Researcher: The target is the bacterial cell division protein ZapD: MTDLVYEQPLNEKIRSYLRLEYLSKQLCNNLNNDHQHRCFYPLFSLCELSERCDYRNEVLKDIERNLLQLSKWQELEHIDSKQITFYIEALTQARESLQRPERCGNQLKQDRFLSALRQRFGMPGACCNFDLPQLHFWLAKPWDERRQDYQAWVSHFEPLLTPIALLLQLTRSTADYAKATAHAGFYQGDSTQALSLVRVKVDAAHGCYPTISGHKNRFAIHFVQFDQQRHSDRSIEFLLATCA

The starting minibinder is: SKNLKFSVLETIRFAQIFPRLPEEEARAILIRYLREIGALEEGEEDIEGEVLTAEEFQKIYKMFLEVGRARAAAQ

In silico complex, binder last:
């Protein structure tokens, strides 16, 4: 039986990070598996998001905040911290990459091949060779060549996606999973710290999924039975991580 | 570096990330330590206003590591 992980952001920053991480994982999957034309959907989603929102300043602020804290810890005598050194080096490199003035993905807007595809990918059946002969031609290339092209396009987002992955790793590290029980399908919790992320791991064999809500210090979890689409009335054991 | 001060929140966050202590355990250790050094009266549990010096942080850091190692060994 498979444990499934559900994550609820409790602030807008973490919500944005999780959405970008979701797309980043789709890009990685497309680099490892030949999904033909379908590899373009998450790439174009990132293009659209980067055009509507400027994540750069918020990520840079978060990097600086974390570097300041890490540097304070690193200055202390006798703290043996390969992990602190790793994060400082990785975040410093990410900051340098992200400080360039252009938004990620601007260069892709000027790519004539990608622009032509992007205009049609929202249309049903738009992948026909009469609609997009250039896509038909590109798909005829060997997988290794297409993967290399895709990697080059994806790399334009690495300055944004790399620090987000590091910052989420730090956030998730603030809590390990601990056993919890939802009585009559309900769990309510609070914390002395303002929370940024609630993580729930639950066995799919229970036949239910959590709906999670919360703000700052408090959250609630309602388990819903999939088959009945109604709130569970059973005791559900799960693993909970409340990340600050 | 010797003038550094660490809030309770910063101290708990360190304990959560590196030795991977739950907040409740980190808080209990911090309360015990503050009582030991006379910074917190017996029975008082509100520590949010306390600030640790670098020396105090290094002492409690050893306590965090000891508990973290014990947790890892119990697996």
């Amino acid at each position: 039986m498979t444990d499934l992980v559900y994550e609820q952001p409790l602030n807008e920053k973490i919500r944005s990070y999780l959405r970008l991480e979701y797309l980043s994982k789709q890009l990685c999957n497309n680099l490892n598996n030949d999904h033909q034309h379908r590899c373009f959907y998450p790439l174009f989603s990132l293009c659209e998001l980067s055009e509507r929102c400027d994540y750069r300043n918020e990520v840079l602020k978060d990097i600086e905040r974390n570097l300041l804290q890490l540097s304070k810890w690193q200055e202390l005598e006798h703290i043996d911290s390969k992990q602190i050194t790793f994060y400082i080096e990785a975040l410093t490199q990410a900051r340098e990459s992200l400080q360039r003035p252009e938004r990620c993905g601007n260069q892709l807007k000027q790519d004539r091949f990608l622009s032509a595809l992007r205009q049609r990918f929202g249309m049903p059946g738009a992948c026909c060779n009469f609609d997009l002969p250039q896509l038909h031609f590109w798909l005829a290339k060997p997988w290794d060549e297409r993967r290399q092209d895709y990697q080059a396009w994806v790399s334009h987002f690495e300055p944004l996606l790399t620090p987000i992955a590091l910052l989420l790793q730090l956030t998730r590290s603030t809590a390990d999973y601990a056993k919890a029980t939802a009585h009559a399908g309900f769990y309510q919790g609070d914390s002395t710290q303002a929370l940024s992320l609630v993580r729930v791991k639950v066995d799919a064999a229970h036949g239910c999924y959590p709906t999670i809500s919360g703000h700052k210090n408090r959250f609630a979890i309602h388990f819903v039975q999939f088959d009945q689409q109604r709130h569970s009335d059973r005791s559900i054991e799960f693993l909970l991580a409340t990340c600050a | 570096s010797k003038n550094l001060k660490f809030s309770v929140l910063e101290t708990i966050r360190f304990a959560q990330i590196f030795p991977r202590l739950p907040e409740e355990e980190a808080r209990a250790i911090l309360i015990r330590y503050l009582r030991e050094i006379g910074a917190l009266e017996e029975g008082e549990e509100d520590i949010e206003g306390e600030v640790l010096t670098a020396e105090e942080f290094q002492k409690i850091y050893k306590m965090f590591l000891e508990v973290g190692r014990a947790r890892a060994a119990a697996q």

Modeller: All structures and binding effects here are computed predictions, not measurements.

Researcher: In the first round, does L9T+R20Y in the binder do anything to binding?

Modeller: Yes, it is predicted to weaken it greatly, so the start remains the working design. Binder Leu9 originally rests against target Gln193, and binder Arg20 forms a salt bridge with target Asp176. Tyrosine cannot supply that charge, but the variant has no reliable pose, and either mutation could be responsible.

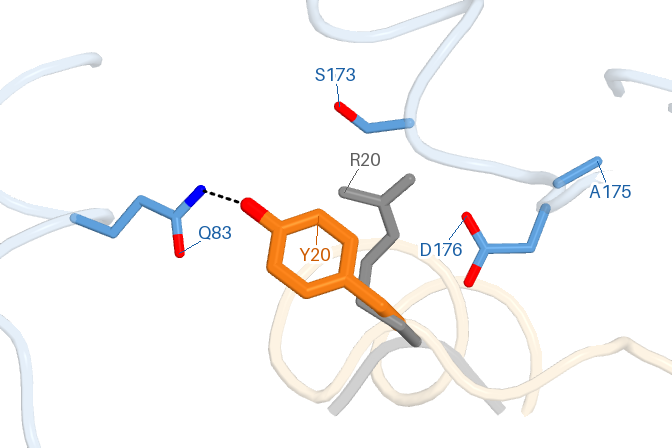
R20Y beside target Ser173 and Asp176, with the old side chain gray, the new one orange and target residues blue. Each close-up shows one of several predicted models, with close polar atoms joined by dashes; the description keeps to bonds found in a majority of the models.

Researcher: Assume F6M+F18H is introduced. Is binding predicted to drop?

Modeller: Yes, sharply. Both binder phenylalanines lie against target Trp73, with Phe6 also meeting target Lys72 and Leu76, and Phe18 target Gln83 and Ile84. No convincing complex remains, perhaps because flexible methionine and polar histidine cover this largely hydrophobic patch poorly.

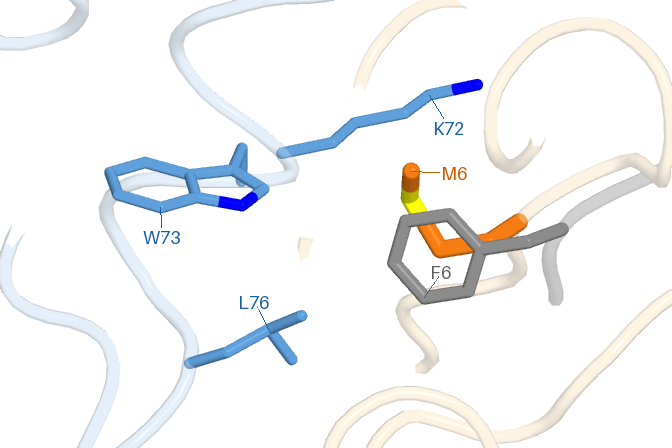
F6M with target Lys72, Trp73 and Leu76.

Researcher: After L9S+A72L, does the binder attach better than before?

Modeller: Yes, it is predicted to attach better, and this becomes the working design. Binder residue 9 gives up its contact with target Gln193, binder Leu72 has no stable partner on the target, and binder Glu10 loses its hydrogen bond to target Gln69. These contacts don't explain the gain.

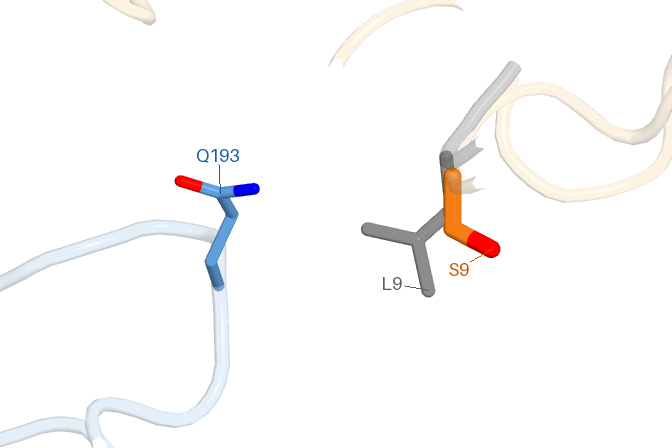
L9S with target Gln193.

Researcher: What's the predicted effect of E10L+E23K on binding?

Modeller: Negative, and strongly so. In the working design, binder Glu10 pairs with target Lys72, while binder Glu23 hydrogen-bonds to target Thr192. Removing one charge and reversing the other probably disrupts these polar links, though the variant cannot be placed reliably.

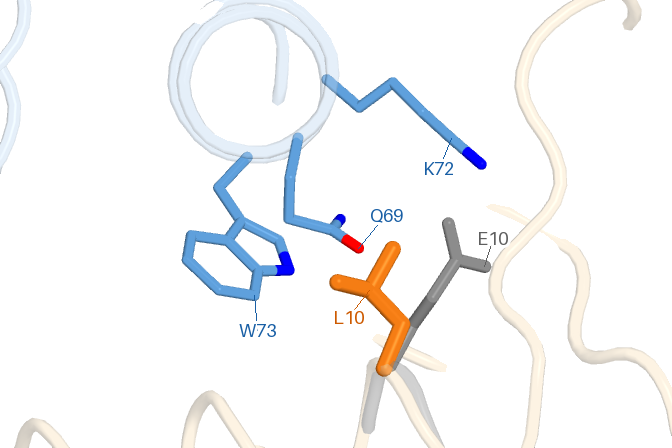
E10L laid onto the earlier pose, with target Gln69, Lys72 and Trp73.

Researcher: Can the E23D variant out-bind the working design?

Modeller: No, it is predicted to fall short. Binder Asp23 keeps the charge but hydrogen-bonds to target Gln193 instead of Thr192. Binder Gln16 also loses its bond to the backbone of target Thr174, while binder Arg13 gains one to target Asn66. Negative charge alone seems insufficient here.

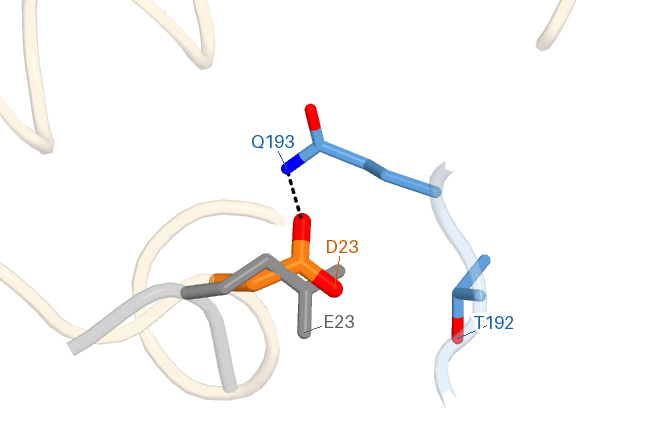
E23D with target Thr192 and Gln193.

Researcher: Does I17M+F57D change binding at all?

Modeller: Yes, it weakens predicted binding. Binder Met17 keeps isoleucine's contacts with target Leu170 and Thr174 but loses Ser173. Binder residue 57 trades packing against target Trp73, Leu76 and Ile79 for a salt bridge to target Lys72. The pose shifts, and binder Leu4 and Lys5 let go of that lysine. The new charge pair apparently cannot repay these losses.

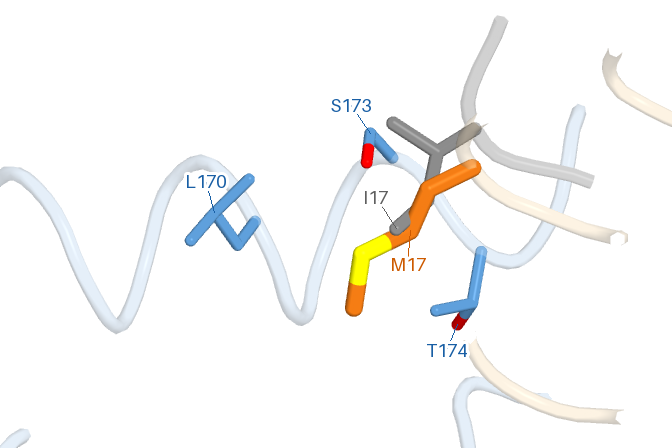
I17M with target Leu170, Ser173 and Thr174.

Researcher: Suppose E10N+R13Q is introduced. Is binding expected to fall?

Modeller: Yes, steeply. Asparagine cannot keep binder Glu10's salt bridge to target Lys72, and glutamine shortens binder Arg13, which grazes target residues including Trp73 and Ala244. No dependable pose emerges, and the two effects cannot be separated.

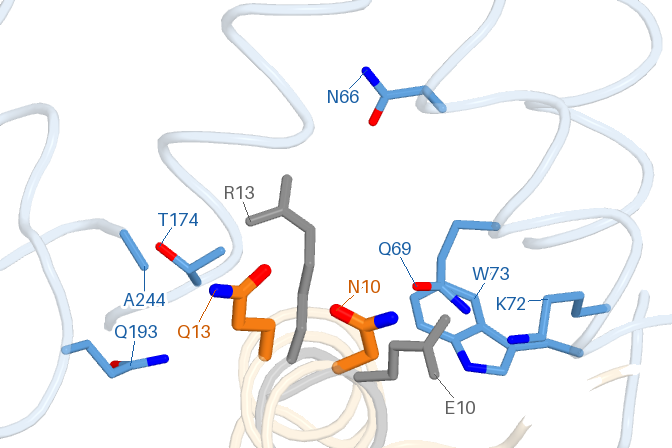
E10N+R13Q laid onto the earlier pose, with target residues including Gln69, Lys72, Trp73 and Ala244.

Researcher: Could you say whether the binder attaches better after S9L+A54S?

Modeller: It attaches less well in the prediction. Restored binder Leu9 brushes target Gln193, and binder Ser54 only skims target Leu76, as alanine does. Binder Glu10 regains its hydrogen bond to target Gln69, so the contacts offer no clear reason for the decline.

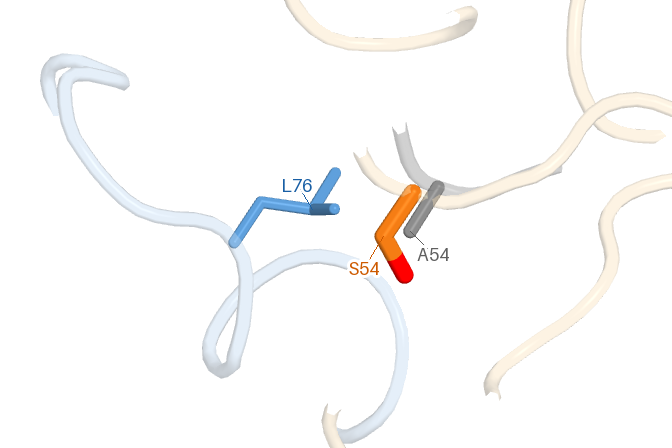
A54S with target Leu76.

Researcher: What is the computed effect of I37T+Q58A?

Modeller: Positive, and both mutations join the working design. Binder residue 37 has no lasting target contact before or after. Alanine removes binder Gln58's packing against target Leu76 and Glu77 and its hydrogen bond to the latter's backbone, while binder Glu10 bonds to target Gln69 again. That bond also returns in the previous round, so it is a doubtful explanation, and neither mutation can take sole credit.

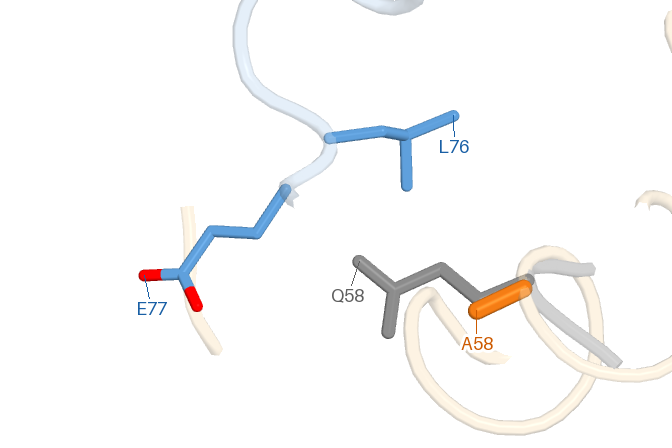
Q58A with target Leu76 and Glu77.

Researcher: Can F57Y+Y61E out-bind that design?

Modeller: No, it is predicted to fall far short. Binder Phe57 normally sits against target Trp73 and Leu76, while binder Tyr61 covers target Ile79 and hydrogen-bonds to the backbone of target Asp80. The pose shifts, and neither replacement holds a contact. Added polarity may suit this greasy surface poorly.

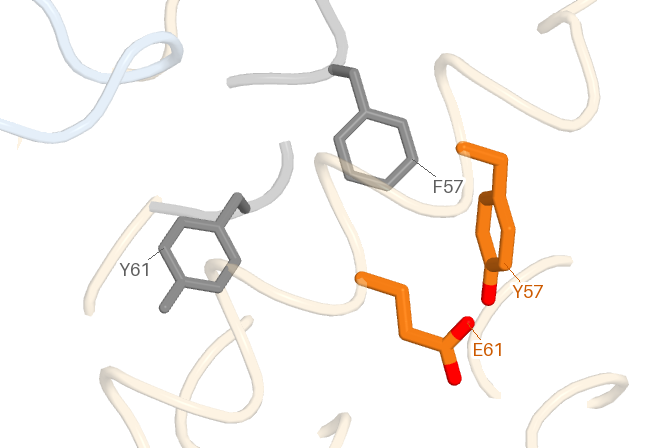
F57Y+Y61E, with the old binder laid onto the new pose and no target residue near enough to draw.

Researcher: Assume F6Y+Y61M is made. Does predicted binding drop?

Modeller: Yes, by a lot. Binder residue 6 gains a hydroxyl where it meets target Lys72, Trp73 and Leu76, and binder residue 61 loses its ring and hydroxyl beside target Ile79 and Asp80. Either could hurt, but there is no trustworthy pose to inspect.

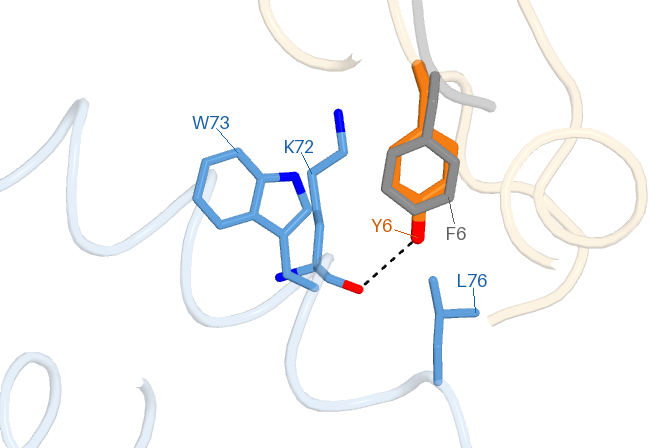
F6Y with target Lys72, Trp73 and Leu76.

Researcher: Does the binder attach better after R20S+E23T?

Modeller: No, its modelled attachment is much poorer. Binder Arg20 reaches target Asp176 and the backbone of target Ser173, and binder Glu23 reaches target Thr192. Serine and threonine may be too short to bridge those gaps, and the variant's placement is uncertain.

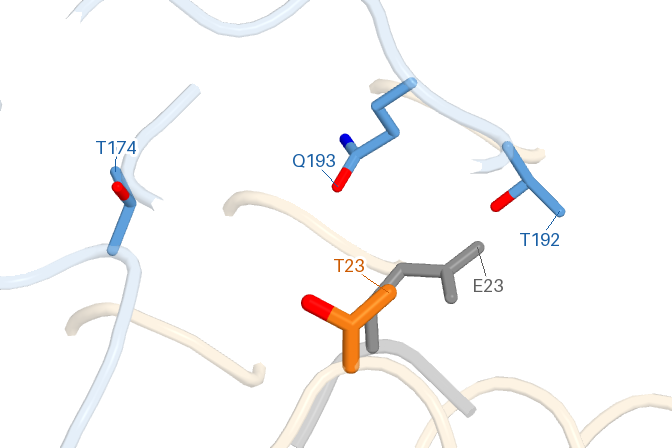
E23T with target Thr174, Thr192 and Gln193.

Researcher: What's the predicted effect of F57W, briefly?

Modeller: Strongly negative. Binder Phe57's contacts with target Trp73 and Leu76 vanish, and the binder adopts a different pose. Tryptophan is still aromatic, so this lone mutation suggests that size and shape matter here.

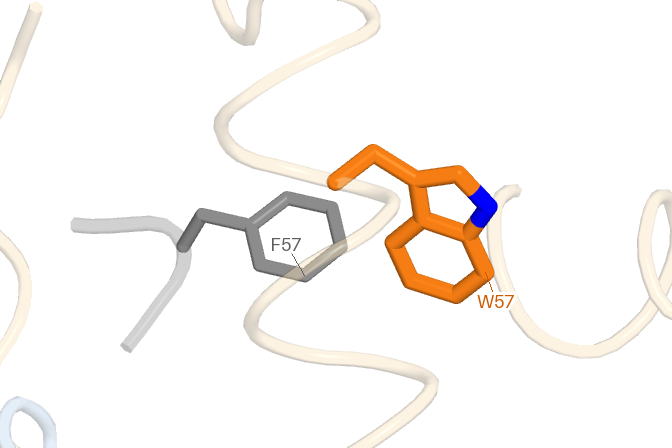
F57W, with the old binder laid onto the new pose and no target residue within drawing range.

Researcher: Can the A54K variant out-bind the working design?

Modeller: Yes, it is predicted to, and it is carried forward. Binder Ala54 only brushes target Leu76, whereas lysine hydrogen-bonds to the backbone of target Glu75. A long side chain ending in a donor plausibly reaches a carbonyl that alanine or serine cannot.

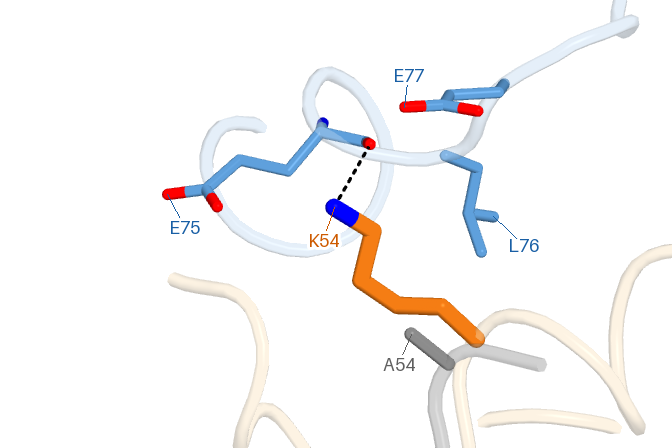
A54K with target Glu75, Leu76 and Glu77.

Researcher: If L4R+R13E is introduced, is binding predicted to drop?

Modeller: Yes, severely. Binder Leu4 lies along target Lys72 and Glu75, and binder Arg13 now leans on target Trp73 and hydrogen-bonds to the backbone of target Ala244. The new arginine might repel that lysine, and glutamate cannot donate that bond, but no credible pose is available to check either idea.

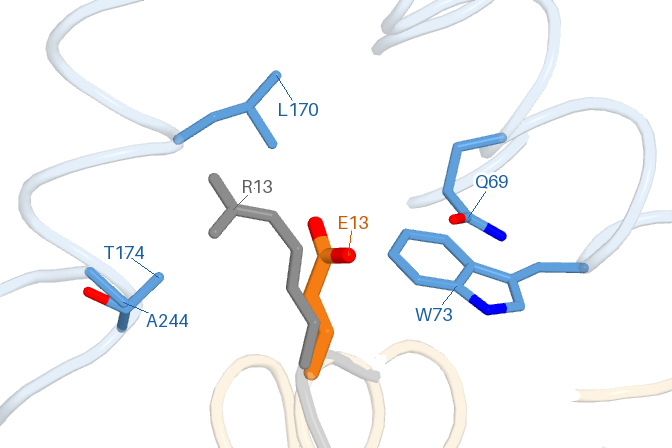
R13E laid onto the earlier pose, with target residues including Trp73 and Ala244.

Researcher: Does E23N do anything to binding at all?

Modeller: Not really, it is predicted to be about neutral, so the working design stays. Binder Asn23 keeps glutamate's hydrogen bond to target Thr192 and its packing against target Gln193. Binder Arg27 gains contact with target Thr192, while binder Tyr61 loses its bond to target Asp80. Since similarly sized aspartate fares worse, bonding to that threonine may matter more than length or negative charge.

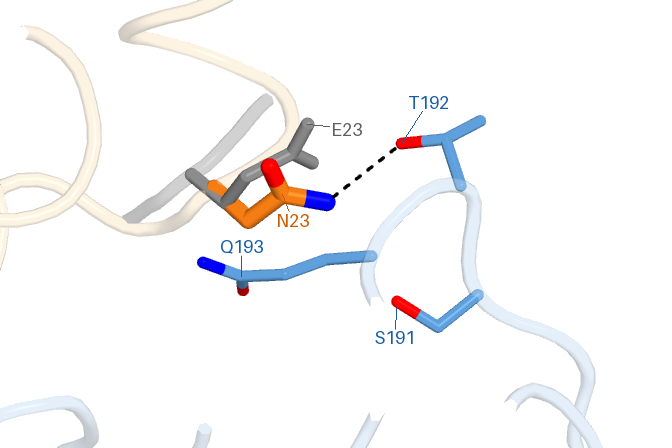
E23N with target Ser191, Thr192 and Gln193.

Researcher: Which design is best overall?

Modeller: The one carrying L9S+I37T+A54K+Q58A+A72L, predicted to bind far better than the start: SKNLKFSVSETIRFAQIFPRLPEEEARAILIRYLRETGALEEGEEDIEGEVLTKEEFAKIYKMFLEVGRARLAAQ

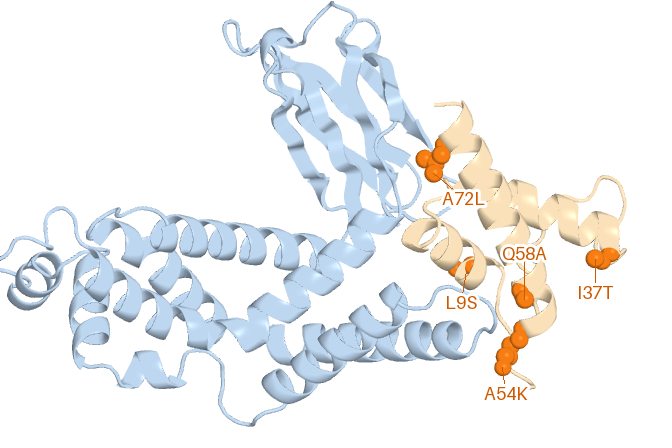
The final complex, with the target pale blue, the binder pale orange and side chains that differ from the start as orange spheres.

Researcher: What does this target want from a binder?

Modeller: The predictions favor aromatic cover over target Trp73, Leu76, Ile79 and Ile84, supplied by binder Phe6, Phe14, Phe18, Phe57 and Tyr61, with binder Leu4 and Ile17 adding packing nearby. Among these, only Phe57 is tested alone, and Phe14 is never varied.

Around that patch, they favor matched polar partners: binder Glu10 for target Lys72, binder Arg20 for target Asp176, and glutamate or asparagine at binder position 23 for target Thr192. Long donors, binder Arg13 and Lys54, suit the target backbone at Ala244 and Glu75 respectively. Binder Ser9, Thr37, Ala58 and Leu72 arrive in favorable pairs without lasting contacts of their own.

The predictions disfavor enlarging binder Phe57 or putting aspartate at binder position 23. On the evidence of paired mutations, they also disfavor making the aromatic patch more polar or stripping the salt bridges around it.